The binder covered a patch of a bacterial aspartate kinase where a helix lies beside a beta strand. The helix offered a mix of nonpolar and acidic side chains, and the strand offered backbone groups for hydrogen bonding, with arginines nearby.

Target sequence: MSGKIECGGLTRRENLVLVELRGFAPLAGHRRNVLKRFGDYAIPLCYLTVGWDADDAENLSICLSRADLERAEPLLAMLSTEIAPRRVVTWHPVTILTVYGPHFLERYGLANEFIATLADHRLTVLSICSSVNSVSFVVHERDVETTVHALSERFNWPD

Starting binder, an 85-residue minibinder: MSESKKLAKEIKEKIGELPDDKEEALRIAREASKNMSFEEVLKVSGFFFMVATSPDEYSEEEKKQAEKFFDVFVEIAKEKAKEEQ

Folding the sequences together gives this model.
């Protein structure tokens, strides 16, 4: 063994758009409305995070395929005016990198190892989400190969 | 070229730059878009929304103008939606 952390695999989901809606009124139903409207338009979301900040304002981050972007543009424009977030940022093209394997939750600090690795290489992570069996991060497409290389210095996965 | 980008380019060519005064900007945009459908106006607003919110692809001047276009075309889309009812 190389002393690296063993993982079950790495997947990439390329050609995505990350939309961040930041600083909007919580508990006003905005999150539900966003999700309903994307559902009504049959636009799949492949990534979703929700958070609140110190101002008691809600933040929502979503990813969709660039193939759906032209259909999504007018919807996003209208939602932005309805929600009136303090800030909206869109990133494209982005890639979701997912590292998965059994025992991720049971291995305390594993997500920290991913974050530390990326920080040590000064790589920008636009969004991160973890679950019992995986860690997903959103990066600029131009940074994908550098990010995968940095991760491979500490982590192993099957080809 | 996407239809949204084509429509936005045509509108930008008609209008040039929008003024800071929102009422004057709205007047100009209404005239330029008077023959456009609700859907076409929405596509223009969506394109400029993406320009205004994309941090690394456009100059600050381009993003400021895109924000003005987005703001007024969303209002016009709302107006056209009411007319179709």
């Amino acid at each position: 063994m190389s002393g690296k952390i063993e993982c079950g695999g790495l997947t990439r989901r390329e050609n995505l758009v990350l939309v961040e809606l930041r600083g909007f009124a919580p508990l006003a139903g905005h999150r539900r409305n966003v999700l309903k409207r994307f559902g009504d338009y049959a636009i799949p979301l492949c990534y979703l995070t929700v958070g609140w900040d110190a101002d008691d304002a809600e933040n929502l981050s979503i990813c969709l395929s660039r193939a759906d972007l032209e259909r999504a543009e007018p919807l996003l424009a209208m939602l932005s005016t309805e929600i009136a977030p303090r800030r909206v940022v869109t990133w494209h093209p982005v890639t979701i990198l997912t590292v998965y394997g059994p025992h991720f939750l049971e291995r305390y600090g594993l997500a920290n190892e991913f974050i530390a690795t990326l920080a040590d290489h000064r790589l920008t992570v636009l969004s991160i989400c973890s679950s019992v069996n995986s860690v997903s991060f959103v990066v600029h497409e131009r940074d994908v190969e550098t990010t995968v290389h940095a991760l491979s210095e500490r982590f192993n996965w099957p080809d | 070229m996407s239809e949204s980008k084509k429509l936005a380019k045509e509108i930008k060519e008609k209008i040039g730059e929008l003024p800071d005064d929102k009422e004057e900007a709205l007047r100009i945009a209404r005239e330029a878009s008077k023959n456009m459908s609700f859907e076409e106006v929405l596509k223009v607003s969506g394109f400029f929304f993406m320009v205004a919110t994309s941090p690394d692809e456009y100059s600050e001047e381009e993003k400021k103008q895109a924000e003005k276009f987005f703001d007024v075309f969303v209002e016009i889309a709302k107006e056209k939606a009411k007319e179709e009812q």

All structures and changes in binding described here were computed, and none was measured.

At the start, the binder's third helix laid L42, F49 and M50 against the target helix, while its T53 hydrogen-bonded to T90 on the target strand. In the following loop, binder D56 formed a salt bridge with target R142. The binder's first helix met target E70, and its fourth reached target A77, M78 and T81. Each mutant was made from, and compared with, the working design, meaning the best one so far.

The first mutant, E57K, reversed the charge of a binder loop residue that only grazed target H92. The modelled interface improved, and the swap was kept. The lysine rested against H92 and hydrogen-bonded to its backbone. A likely reason is that lysine can donate a hydrogen bond to a backbone carbonyl, which glutamate cannot.

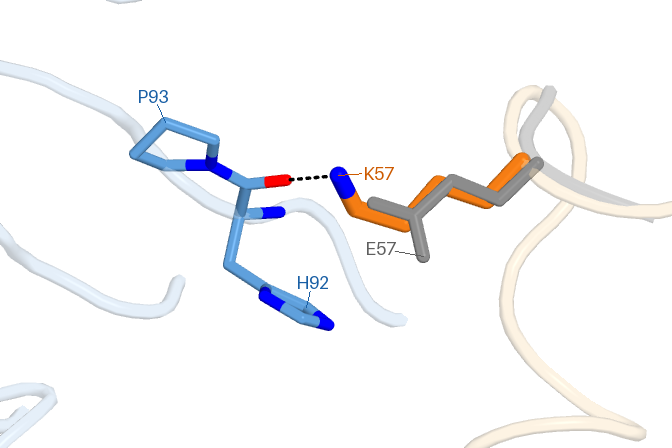
E57K beside target H92 and P93, with the old side chain gray, the new one orange and target residues blue. The close-ups each come from a single predicted structure, whose polar contacts are dashed; the text goes by what most predictions agree on, which may be fewer bonds.

S45A and P55E came together. Binder S45, in the third helix, brushed target A77, and P55, in the loop, lay against target V89 and W91. The pair ranked higher, and both swaps joined the working design. A45 still only brushed A77. E55 kept the proline's contacts and added a salt bridge to target R87 and a backbone hydrogen bond with T90. Elsewhere, binder K57 gained a hydrogen bond to H92, while S54 lost one to T90, and D56 and F70 drew away from W91 and T81, respectively. Replacing proline frees a backbone NH, which may have helped, but neither swap was tested alone.

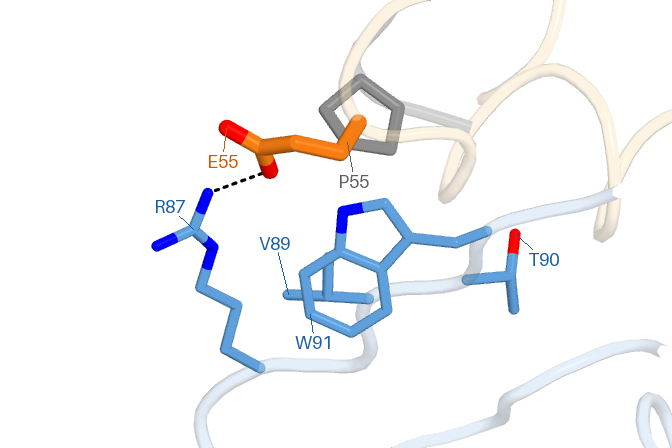
P55E with target R87, V89, T90 and W91.

E3V removed an acid from the binder's first helix, where E3 made a backbone hydrogen bond to target E70. Predicted binding was essentially unchanged, so E3 stayed. Valine made the same bond, which suggests that the side chain mattered little.

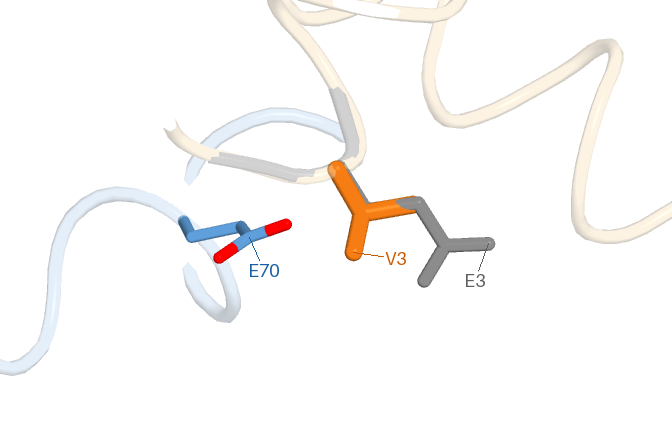
E3V next to target E70.

E55Y put an aromatic ring in place of the glutamate that paired with target R87 and touched V89, T90 and W91. This mutant ranked level with the working design and was set aside. Tyrosine kept the packing and the backbone bond with T90, but the salt bridge disappeared, as did the bond from binder K57 to the H92 backbone. The salt bridge was apparently dispensable.

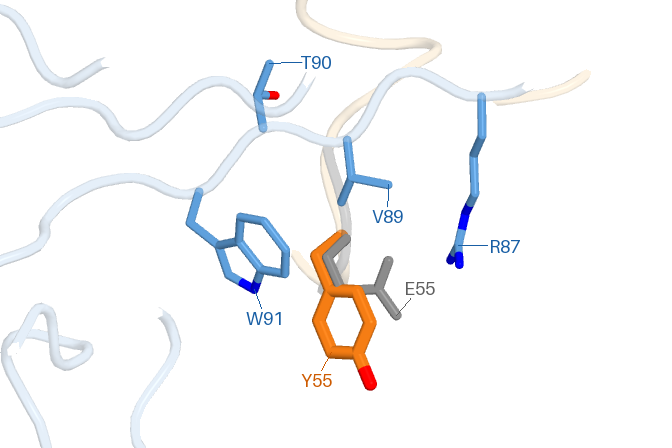
E55Y among target R87, V89, T90 and W91.

The next mutant combined T53W and D56E. Binder T53 touched target V88 and bonded to T90 through both backbone and side chain, while D56 paired with R142. The combination was computed to be strongly unfavorable and was dropped. The binder could not be placed reliably, so no new contacts could be read. Tryptophan may have been too large to fit against the strand, though the longer acid could also have contributed.

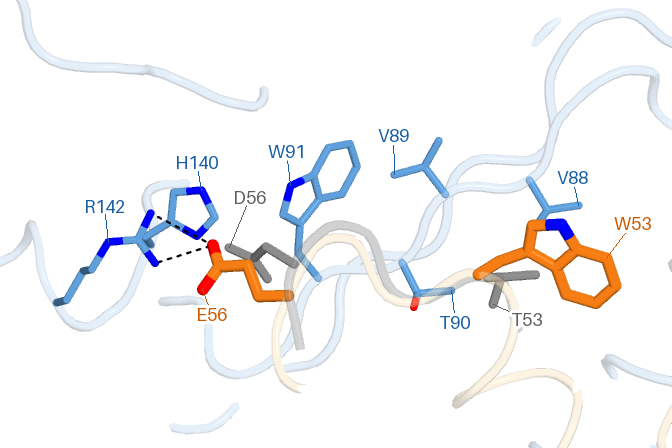
T53W and D56E with target V88, V89, T90, W91, H140 and R142.

F70Y added a hydroxyl to a ring in the binder's fourth helix that leaned on target A77. The modelled interface neither improved nor deteriorated, and the swap was not kept. Tyrosine preserved the contact and hydrogen-bonded to the A77 backbone. Such a bond may only replace one made with water.

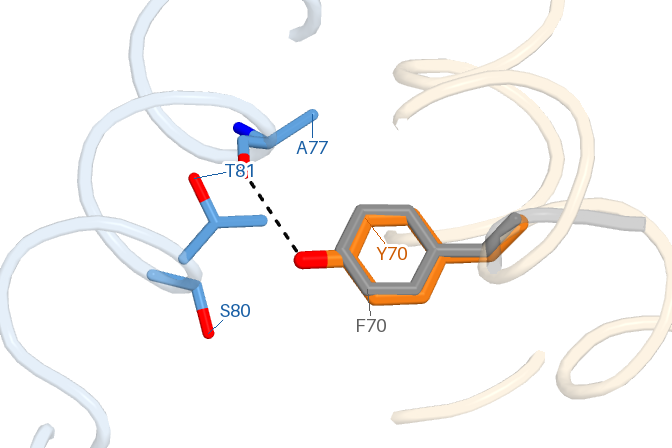
F70Y near target A77, S80 and T81.

F70N exchanged the same ring, resting on target A77, for a small amide. It too was computed to be neutral, leaving F70 in place. Asparagine scarcely reached A77, and binder S4 gained a hydrogen bond to target E70. Together, the two swaps suggest that position 70 contributed little.

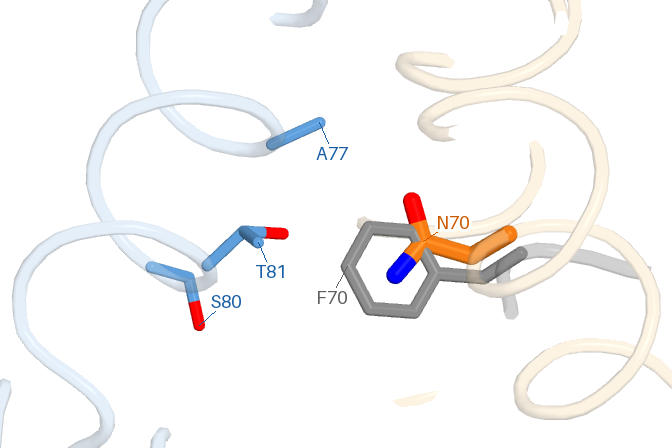
F70N near target A77, S80 and T81.

L42D introduced a charge into the binder's third helix, where leucine sat against target P74 and M78. It was predicted to diminish binding sharply and was discarded. No trustworthy arrangement of the complex emerged. Aspartate would probably give up nonpolar contact and pay to shed its water against a surface with no compensating charge.

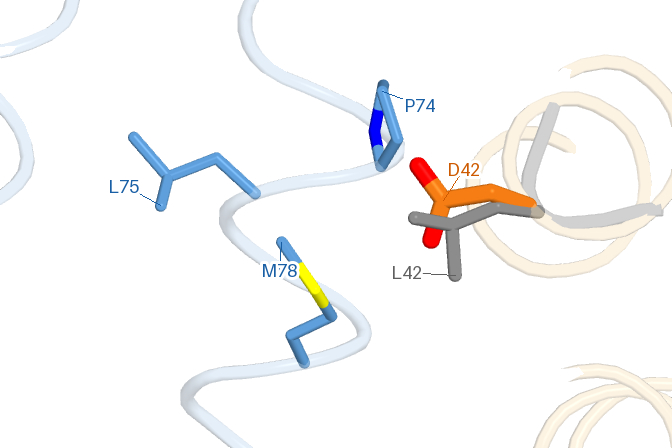
L42D laid onto the earlier design's pose, with target P74, L75 and M78.

T53H changed only the threonine that touched target V88 and bonded to T90. The mutant was inferior by the score, so T53 remained. Histidine kept the V88 contact and the backbone bonds but lost the side-chain hydrogen bond to T90. Threonine's compact shape and hydroxyl seem to suit this spot, consistent with the earlier tryptophan-containing mutant.

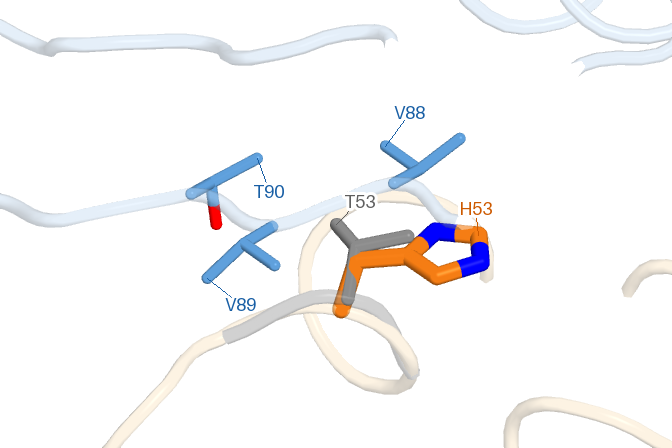
T53H against target V88, V89 and T90.

A45I enlarged a binder residue that lightly touched target A77. The modelled interface deteriorated, and alanine was retained. Isoleucine made no better contact with A77, while binder L42 lost its hold on target P74 and M78, and binder V74 left T81. The branched side chain may have shifted the helices apart.

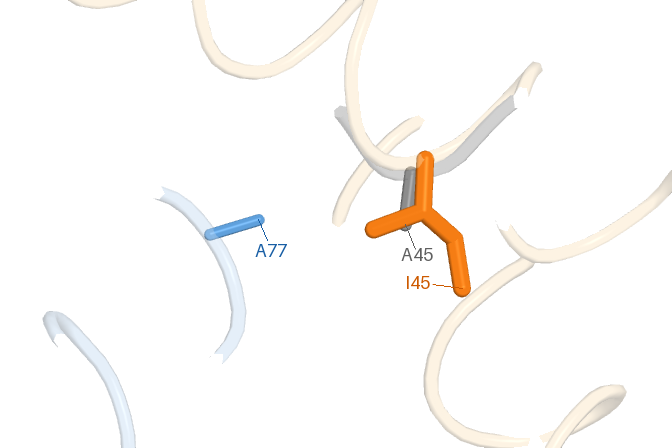
A45I facing target A77.

G46W placed the largest side chain where binder glycine skimmed target E73, P74 and A77. This mutant ranked far lower and was abandoned. Its position on the target was too uncertain to interpret. The helices probably approached too closely here to admit an indole ring.

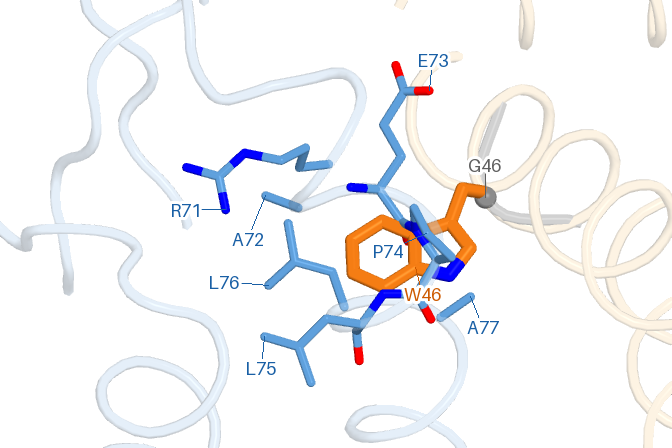
G46W laid onto the earlier design's pose, with target residues R71 through A77.

K57Q removed the charge from the binder lysine that lay against target H92 and hydrogen-bonded to it. Predicted binding held steady, and K57 stayed. Glutamine kept only the bond to the H92 backbone. A donor, or simply the absence of the original acid, therefore seemed more important than positive charge.

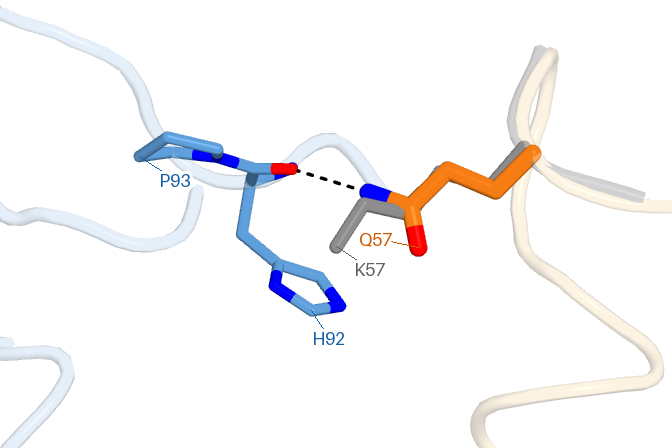
K57Q beside target H92 and P93.

S4V replaced a serine in the binder's first helix that made a backbone hydrogen bond to target E70. The score did not separate it from the working design, which stood. Valine settled against E70, binder S2 gained a hydrogen bond to that residue, and binder E3 lost its own. The contacts appear to have been traded without net benefit.

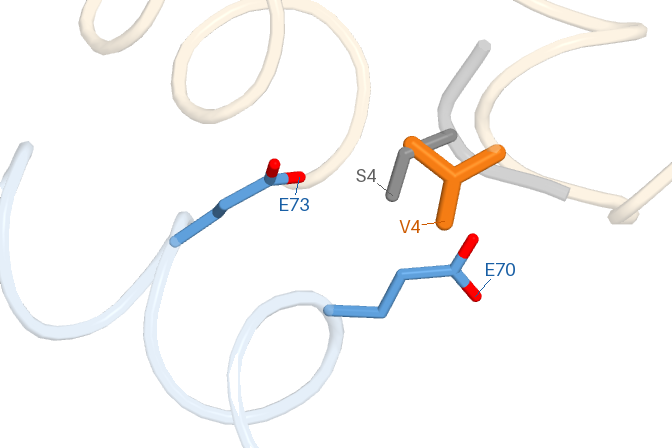
S4V with target E70 and E73.

E55D shortened the binder acid that bridged to target R87 and contacted V89, T90 and W91. The swap made no clear difference to predicted binding and was not carried forward. Aspartate lost the salt bridge, gained a hydrogen bond to W91, and kept the packing and the backbone bond with T90. Those retained features, shared by glutamate and tyrosine, may be what counted here.

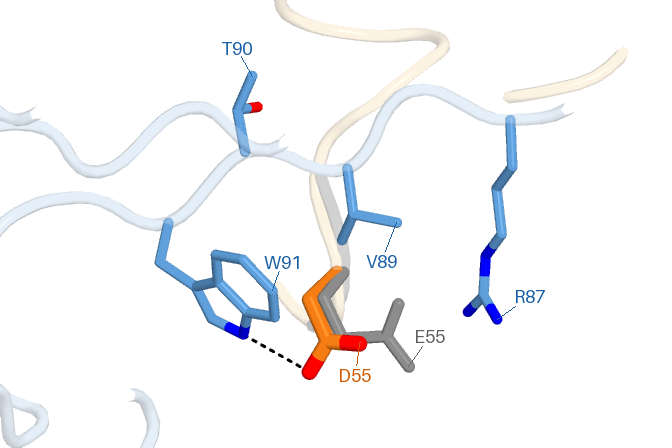
E55D among target R87, V89, T90 and W91.

S4N gave an amide to the binder position where serine made a backbone hydrogen bond to target E70. It was predicted to boost binding greatly and entered the working design. Asparagine hydrogen-bonded to the E70 backbone and to target E73. Its amide apparently bridged partners that the shorter serine and the nonpolar valine could not.

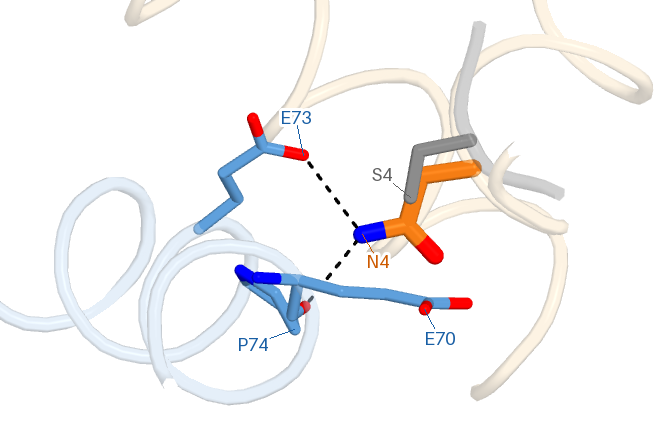
S4N with target E70, E73 and P74.

The best design overall carried S4N, S45A, P55E and E57K. It ranked far higher than the start, and its interface was predicted with confidence.

Final binder sequence: MSENKKLAKEIKEKIGELPDDKEEALRIAREASKNMSFEEVLKVAGFFFMVATSEDKYSEEEKKQAEKFFDVFVEIAKEKAKEEQ

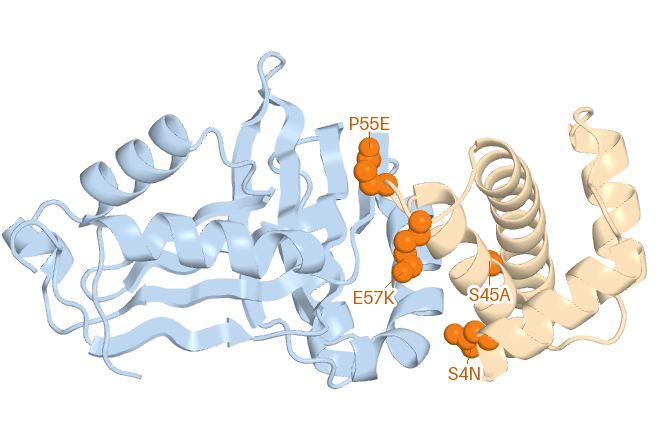
The final complex, with the target pale blue, the binder pale orange and side chains that differ from the start as orange spheres.

Along the target helix, the predictions favor a nonpolar, closely fitting face. Binder L42 covered target P74, F49 covered L76, A77, S80 and the strand's V88, and M50 met L69, E73 and T90, although F49 and M50 were never varied. Near target E70 and E73, the predictions favor an amide at binder position 4.

Along the strand, they favor threonine at binder position 53 and backbone bonding with target T90. Position 55 accepted glutamate, aspartate or tyrosine against V89 and W91. Lysine or glutamine at 57 suited target H92, though the final model showed only packing there. D56 kept its salt bridge to R142 but was never tested alone, and positions 3 and 70 were tolerant. The changes to avoid, by these predictions, are an acid at binder position 42 or 57, bulk at 45 or 46, and a ring at 53.